# Redesigning a minibinder for a nucleotidyltransferase substrate binding protein

Our target is a nucleotidyltransferase substrate binding protein from a Bdellovibrionales bacterium.

Target sequence: MASIVHFQKAVQALENSLKAYKSESDTEKKKMIRDSVIQRFEFCVELSWKTAVKVLGLTTSAPKPAIRDMARAGLIANPDKWFQFIEARNKTSHAYDEKIAEEVYQVAESYLKEGQSLLMKLEEQ

Starting binder: QLRFDYEGMTRQELDQLFNELYFSDALGPYGDEFFDARFDIEENYPASANREEYRKALAELYRRFIAKVQ

Predicted structure:
């Protein structure tokens, strides 16, 4: 069940994997860490809107309506970025393709600050 | 019919299975415990660590929690 505590753990794990990726120099090890970043990003995106739905008491079960409500409630400033996070999350099943994996990684890197900001907003509720 | 050969699954397949089990609420009251146990494995096995021990830990986790609901 989605919760702020689980969301916090997931965001921290994503941050740790991003740091590990940036500090690793071996090409094959970097690809392994990138796979972890992608999986943790996918999990964070799902937890983001599902946790917000719970905190706001919404009945929606779809990410785009949830993102609009999150913006309306002041939990996020950039809903267009969040729609891009959803699009990248949907591509994770194709991350065996090198170009798609790198594309998703770049979005995952940009998600971290937005995810941390949302987490702080949810903790204030 | 379950066809999960967890020890034959790739890391990507095991990660997909985790997401499916957790977000579908298939484990019911065990979902929070499952999340915590999965994350403890992540903290003990950095992504660059020995893949075989990581995969074995995940396979054992899935076997344990699926048994609770079958």
């Amino acid at each position: 069940m989605a919760s702020i505590v689980h969301f916090q753990k997931a965001v921290q794990a994503l941050e740790n994997s991003l740091k590990a990726y940036k500090s690793e120099s071996d090409t094959e090890k970097k690809k392994m860490i990138r796979d972890s970043v992608i999986q943790r990003f996918e999990f964070c995106v799902e937890l983001s809107w599902k946790t917000a739905v719970k905190v706001l008491g919404l009945t929606t079960s779809a990410p785009k309506p949830a993102i609009r409500d999150m913006a309306r409630a002041g939990l996020i400033a950039n809903p267009d970025k969040w729609f891009q996070f959803i699009e990248a999350r949907n591509k994770t099943s194709h991350a065996y393709d090198e170009k798609i994996a790198e594309e998703v990684y770049q979005v995952a890197e940009s998600y971290l600050k937005e995810g941390q900001s949302l987490l702080m907003k949810l903790e204030e509720q | 019919q379950l066809r999960f050969d967890y020890e034959g699954m790739t890391r990507q397949e095991l990660d997909q299975l985790f997401n499916e089990l957790y977000f579908s609420d298939a484990l019911g009251p065990y979902g929070d415990e499952f999340f915590d146990a999965r994350f403890d494995i992540e903290e003990n096995y950095p992504a660059s660590a020995n893949r075989e021990e990581y995969r074995k830990a995940l396979a054992e986790l899935y076997r344990r929690f699926i048994a609770k609901v079958q």

Every structure and every change in binding we discuss is a computer prediction, with no laboratory measurement behind it.

## F18Y/N19L/D36W

Our first candidate, F18Y/N19L/D36W, is predicted to bind worse than its parent, the starting binder. In the parent, Phe18 rests against target Phe43, Asn19 grazes target Glu42 and Phe43, and Asp36 forms a salt bridge with target Lys9. Tryptophan cannot keep that charge pair, a plausible cost, but the candidate has no reliable placement to inspect.

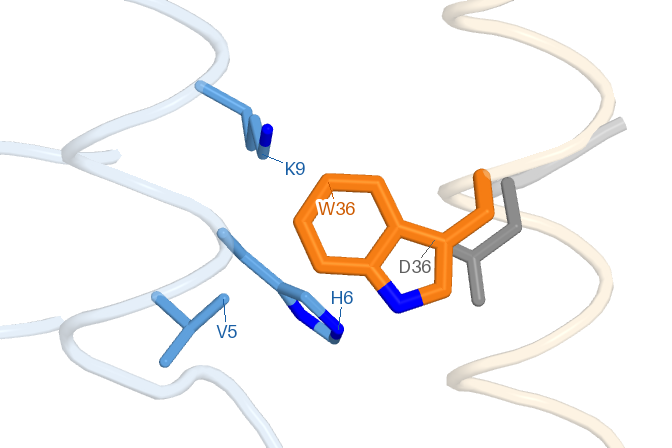
D36W beside target Val5, His6 and Lys9, with the old side chain gray, the new one orange and target residues blue. Here and below, any dashes link polar atoms that lie close in one sampled model; some don't hold up in repeat predictions, and the text doesn't count them.

## R11M/Q16R/N19M

R11M/Q16R/N19M is expected to help. On the binder's first helix, Arg16 gains a salt bridge to target Glu42, while Met19 lies across target Glu42, Phe43 and Glu46. A flexible, nonpolar methionine probably covers this surface better than the shorter asparagine. Residue 11 merely trades a faint touch on target Ser36 for one on Gln39. This becomes the parent.

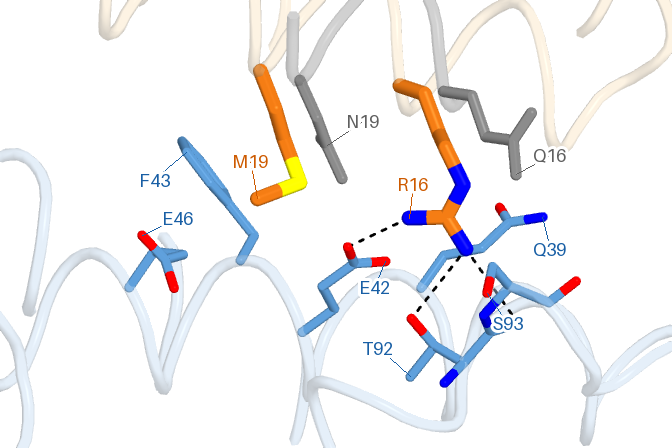
N19M and Q16R with target Gln39, Glu42, Phe43 and Glu46.

## R16N/F23R/A47M

R16N/F23R/A47M is computed to be unfavorable, and its position on the target is uncertain. It gives up the new salt bridge and replaces Phe23, whose ring nestles among target Phe43, Glu46, Leu47 and Lys50. Arginine probably suits that partly greasy patch poorly. Ala47, near target Ile33 at the start, also grows much larger.

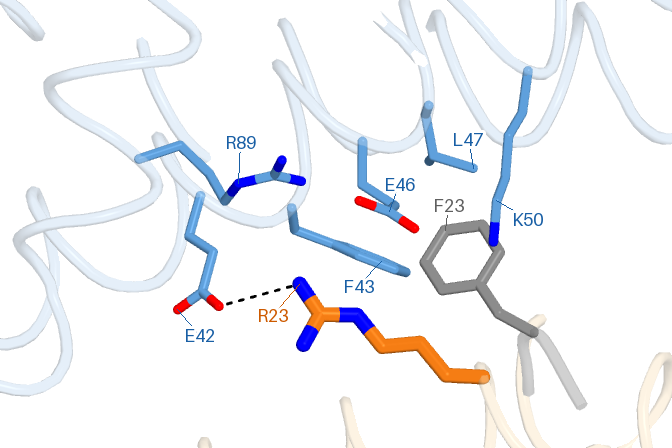
F23R among target Phe43, Glu46, Leu47 and Lys50.

## F23I/F35W/S48A

We expect F23I/F35W/S48A to hurt, and the prediction offers no dependable pose. Ser48 has no steady partner in the parent, which points us toward the rings: Phe23, and Phe35 against target His6, Lys9 and Phe43. Both replacements remain hydrophobic, so shape may matter here.

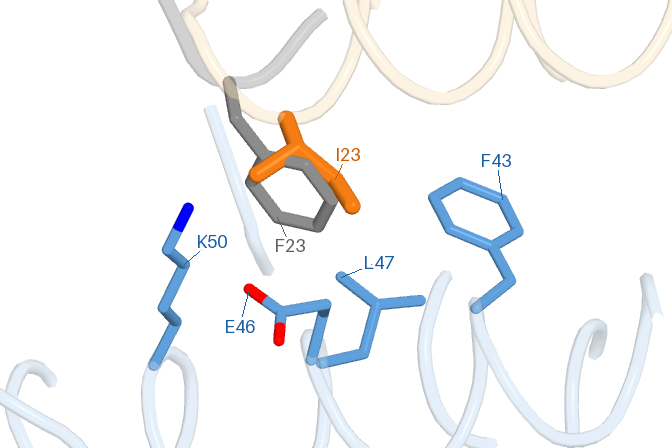
F23I beside target Phe43, Glu46, Leu47 and Lys50.

## F23M/F35D/D36S

F23M/F35D/D36S is predicted to destabilize the complex severely, leaving the docking unresolved. Both rings go, along with the bridge to target Lys9. Putting aspartate against target Phe43 is likely costly, though we cannot separate these losses.

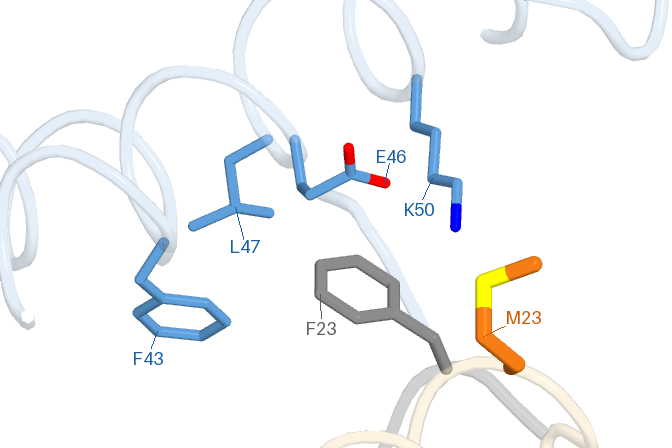
F23M laid onto the parent's pose, near target Phe43, Glu46, Leu47 and Lys50.

## F23H/D32G

With F23H/D32G, predicted binding is worse, and we have no trustworthy pose. Histidine offers a smaller, more polar ring to the patch around target Leu47. The parent's Asp32 only brushes target His6, but glycine could loosen the binder's second helix.

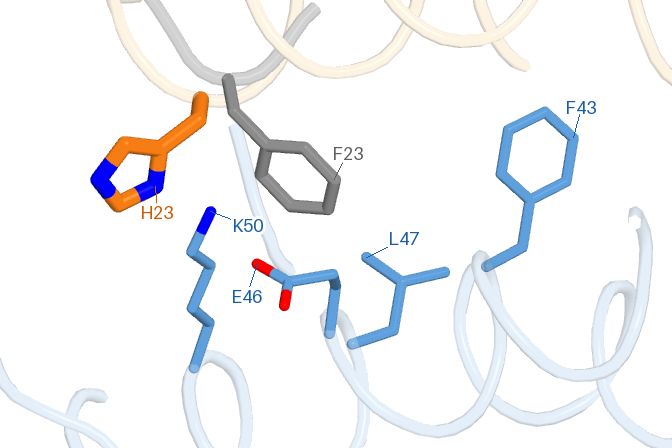
F23H facing target Phe43, Glu46, Leu47 and Lys50.

## R16E/D32R/D36I

R16E/D32R/D36I is computed to be strongly unfavorable. Without a credible pose, we reason from the parent: the bridges to target Glu42 and Lys9 both become impossible. Glu16 could repel the former, and Arg32 adds positive charge near the latter.

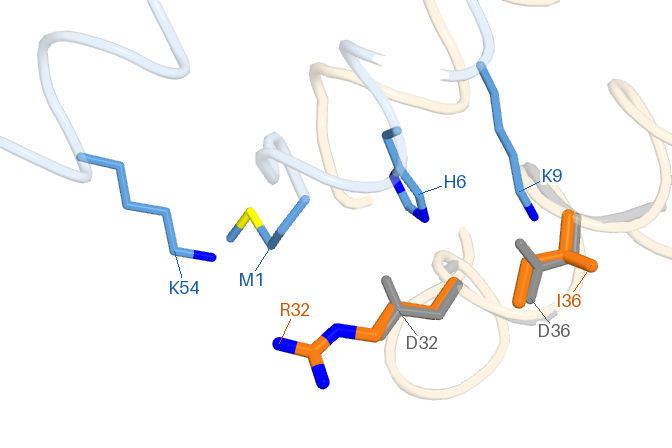
D32R and D36I laid onto the parent's pose, near target Met1, His6, Lys9 and Lys54.

## R16K/E42D

R16K/E42D leaves predicted binding about the same, so we keep the parent. Binder Asp42 preserves the salt bridge that glutamate makes with target Arg40. Lys16, however, finds no steady partner, suggesting that the Arg16 bridge to target Glu42 is dispensable.

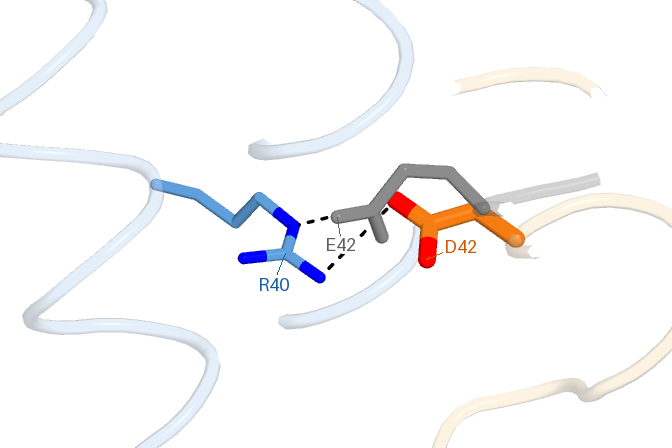
E42D next to target Arg40.

## F18N/M19V/R51L

F18N/M19V/R51L is expected to hurt badly, and no convincing pose emerges. The parent's Phe18 and Met19 both cover target Phe43, which polar asparagine and short valine would probably leave more exposed. On the third helix, the mutation also replaces Arg51, which leans on target Met32.

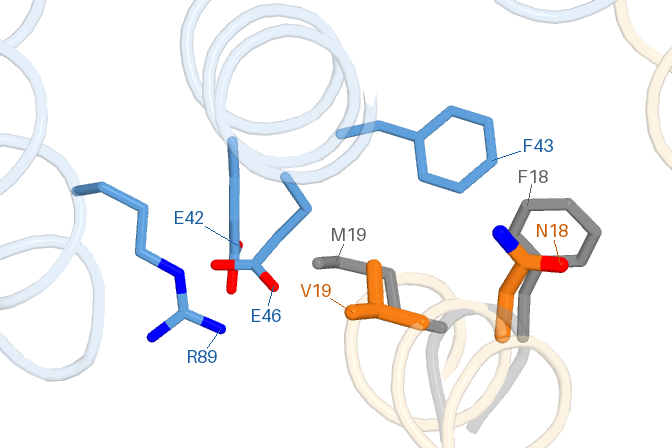
M19V and F18N near target Glu42, Phe43, Glu46 and Arg89.

## Y22F/E42A

Y22F/E42A is predicted to bind far worse, with its placement in doubt. The parent's Tyr22 contacts target His6, Phe43 and Leu47 and hydrogen-bonds to the histidine. Phenylalanine keeps the ring but lacks the hydroxyl, while alanine removes the side-chain link to target Arg40. Either polar loss could matter.

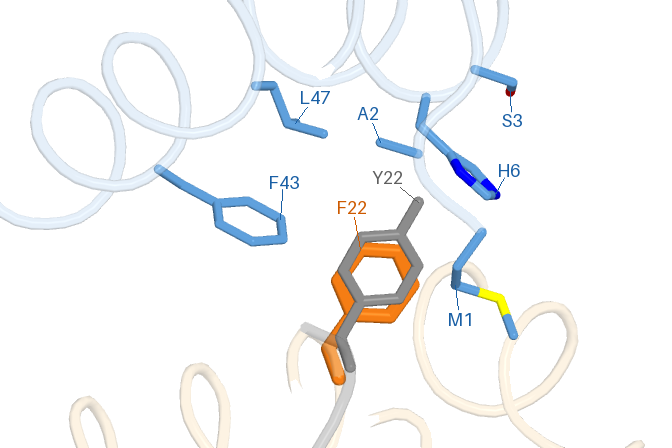
Y22F with target Met1, His6, Phe43 and Leu47.

## M11F/Y22E/D32G

The computed effect of M11F/Y22E/D32G is unfavorable, again without a settled pose. Met11 and Asp32 make only glancing contacts in the parent, so Tyr22 is the natural suspect: glutamate brings a charge where a ring meets target Phe43 and Leu47.

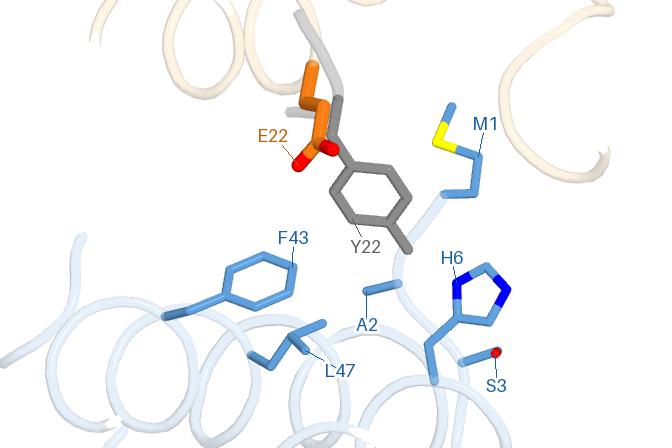
Y22E laid onto the parent's pose, near target His6, Phe43 and Leu47.

## E42K/R51P

E42K/R51P is predicted to destabilize the complex, whose geometry becomes uncertain. Lysine puts a positive charge opposite target Arg40, plausibly turning attraction into repulsion. Proline simultaneously replaces the arginine lying against target Met32.

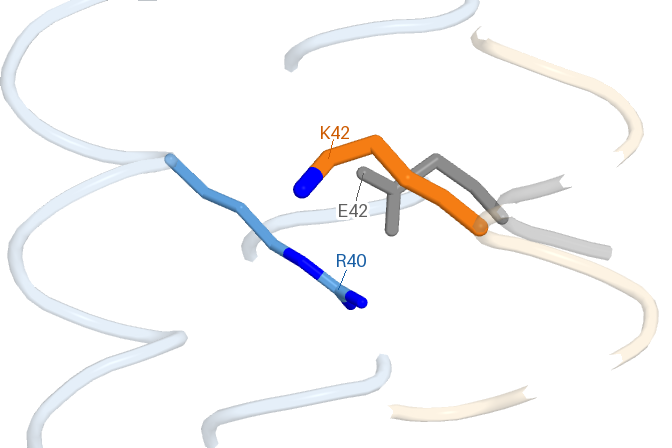
E42K laid onto the parent's pose, opposite target Arg40.

## E42S/P46L

E42S/P46L is predicted to stabilize the complex greatly. On the second helix, Pro46 has no steady contact, whereas Leu46 reaches target Asn16, Ser17, Ala20, Ile33 and Arg40. Leucine probably fills unused space, and it also favors helix formation. Ser42 replaces the salt bridge to target Arg40 with side-chain and backbone hydrogen bonds, so an acid is not essential there. Although binder Phe39 loses target Ala10 and Phe43, we carry both mutations forward.

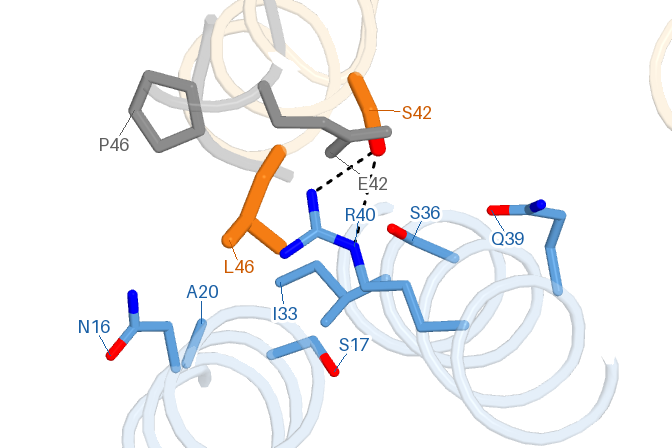
P46L and E42S with target Asn16, Ser17, Ala20, Ile33 and Arg40.

## R16Q/F23Y

R16Q/F23Y is computed to be highly unfavorable and cannot be placed with confidence. Since losing the Arg16 bridge was tolerated earlier, suspicion falls on Tyr23. Its added hydroxyl may fit poorly among target Phe43, Glu46, Leu47 and Lys50, though no candidate tests it alone.

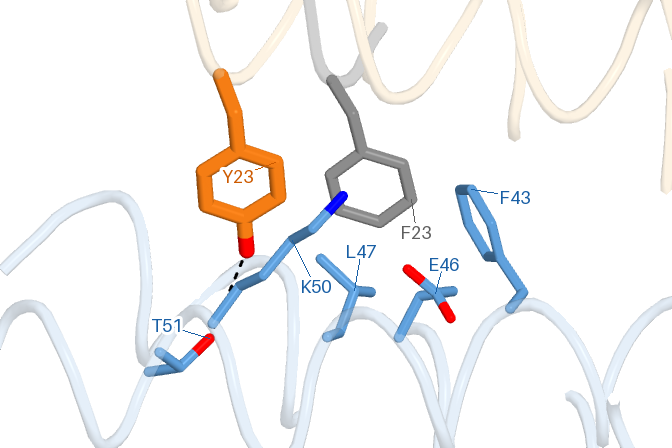
F23Y among target Phe43, Glu46, Leu47, Lys50 and Thr51.

## F39L/R51P

F39L/R51P is predicted to be roughly neutral, and the parent stays. Leu39 keeps the ring's contact with target Lys9 but loses Ala13. Pro51 exchanges the parent's salt bridge to target Asp35 for contact with Met32, and binder Gln12 picks up target Ser93. This tolerance hints that lysine was the problem in E42K/R51P.

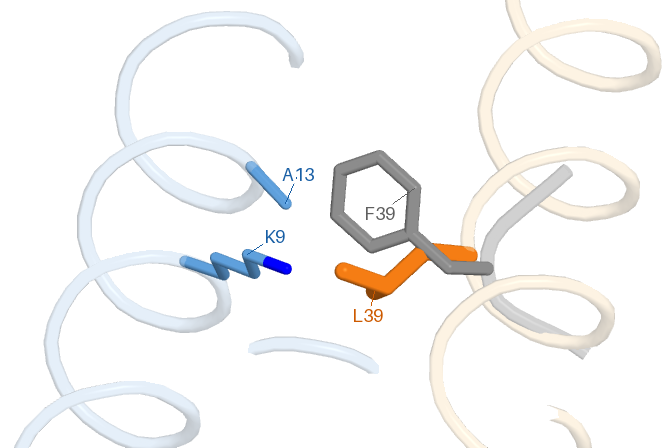
F39L beside target Lys9 and Ala13.

## F23L/R38Q/S42K

F23L/R38Q/S42K is expected to hurt. Leu23 retains target Glu46 but loses Phe43, Leu47 and Lys50, supporting the idea that this patch needs a broad ring. Gln38 drops a light touch on target Gln39, and Lys42 keeps only the backbone hydrogen bond to target Arg40, while bringing like charges together.

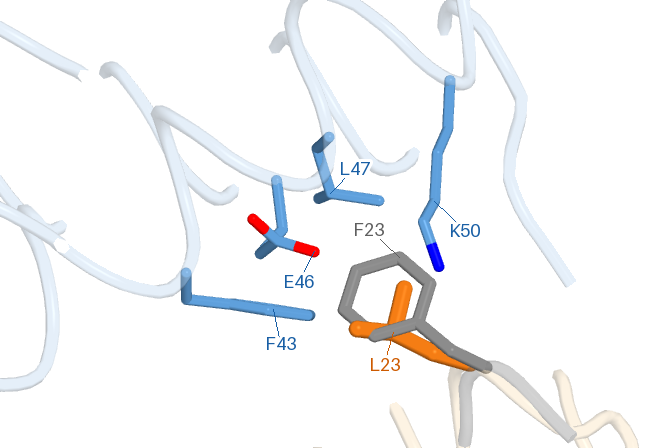
F23L with target Phe43, Glu46, Leu47 and Lys50.

## D15H/E43D/A49L

D15H/E43D/A49L is predicted to bind better. His15 keeps the contact with target Gln39 and adds a hydrogen bond to target Glu42, which aspartate might have repelled. Binder Asp43 maintains its predecessor's bridge to target Arg40. In the loop, Leu49 extends alanine's contact with target Met32 to Lys29 and Ile33, plausibly burying more nonpolar surface. Binder Phe39 also shifts from target Lys9 toward Ala10 and Phe43. This is our new parent.

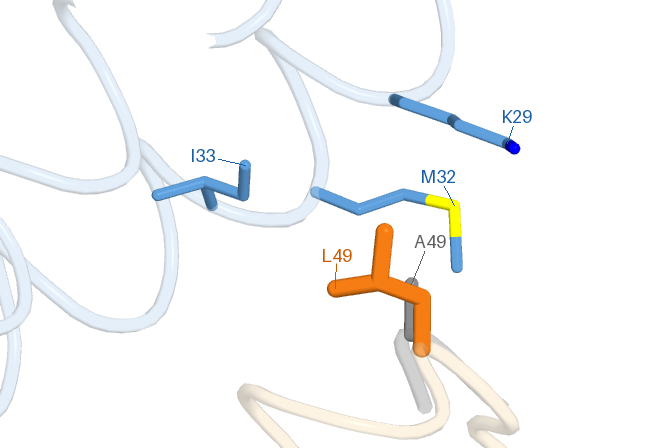
A49L against target Lys29, Met32 and Ile33.

## Q12R/Y62L

Q12R/Y62L is computed to be favorable, although the mutated residues' contacts do not explain why. Arg12 loses a hydrogen bond to the backbone of target Ser93 and only skims Ser93 and Tyr96. Neither residue at 62 steadily touches the target. The benefit may be indirect: binder His15, Phe35 and Arg38 gain contacts with target Phe43, Leu47 and Gln39, respectively, though Tyr22 and Phe35 lose target Phe43. We adopt both mutations.

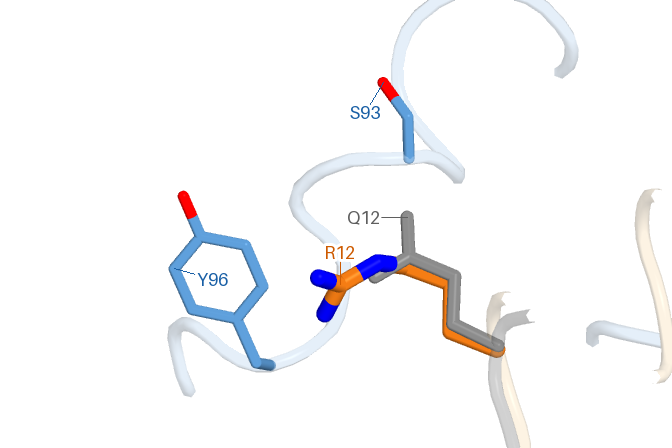
Q12R near target Ser93 and Tyr96.

## R12Q/Y22A/Y45N

R12Q/Y22A/Y45N is predicted to bind much worse, and the binder shifts. Tyr22's contacts with target Met1, His6 and Leu47 give way to just a backbone hydrogen bond between Ala22 and target Ala2. Asn45 loses tyrosine's hold on target Met32 and Ser36, including a hydrogen bond to the Met32 backbone. Gln12 makes only fleeting contacts around target Ser93. The tyrosines probably help anchor the pose, so we keep the parent.

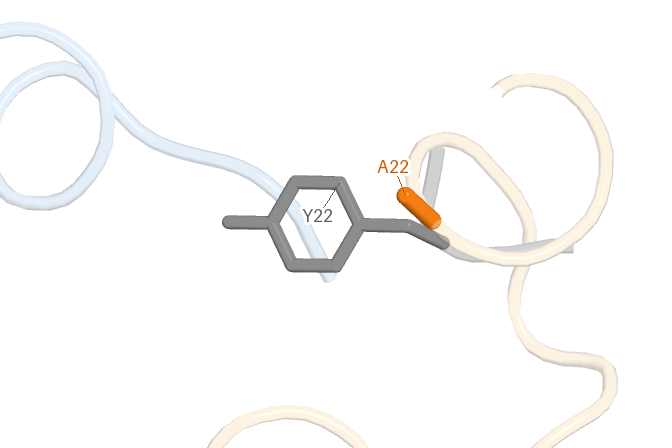
Y22A, with the parent binder laid onto the new pose and no target residue close enough to draw.

## What this target wants from a binder

The best design is the Q12R/Y62L candidate, which also carries R11M/Q16R/N19M, E42S/P46L and D15H/E43D/A49L. It has a confidently modelled interface and is predicted to bind far better than the starting binder.

Final binder: QLRFDYEGMTMRELHRLFMELYFSDALGPYGDEFFDARFDISDNYLASLNREEYRKALAELLRRFIAKVQ

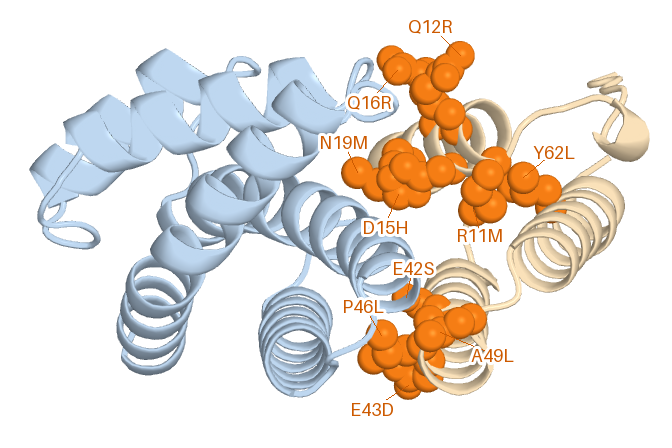
The final complex, with the target pale blue, the binder pale orange and side chains that differ from the start as orange spheres.

The predictions favor hydrophobic coverage around target Phe43 and Leu47, supplied by binder Phe18, Met19, Tyr22, Phe23, Phe35 and Phe39. Every candidate replacing Tyr22 or Phe23 is predicted to bind worse, though always alongside other mutations. They also favor leucines at binder positions 46 and 49 around target Ile33, with Tyr45 against target Met32.

Polar partners complete the modelled interface: binder Asp36 for target Lys9, His15 for target Glu42, and Ser42 with Asp43 for target Arg40. Binder positions 16, 39 and 51 allow some substitution.

The predictions argue against shrinking or charging the central aromatic residues, removing the acid opposite target Lys9, and placing lysine opposite target Arg40. Overall, they favor keeping the rings and extending nonpolar contact around target Ile33.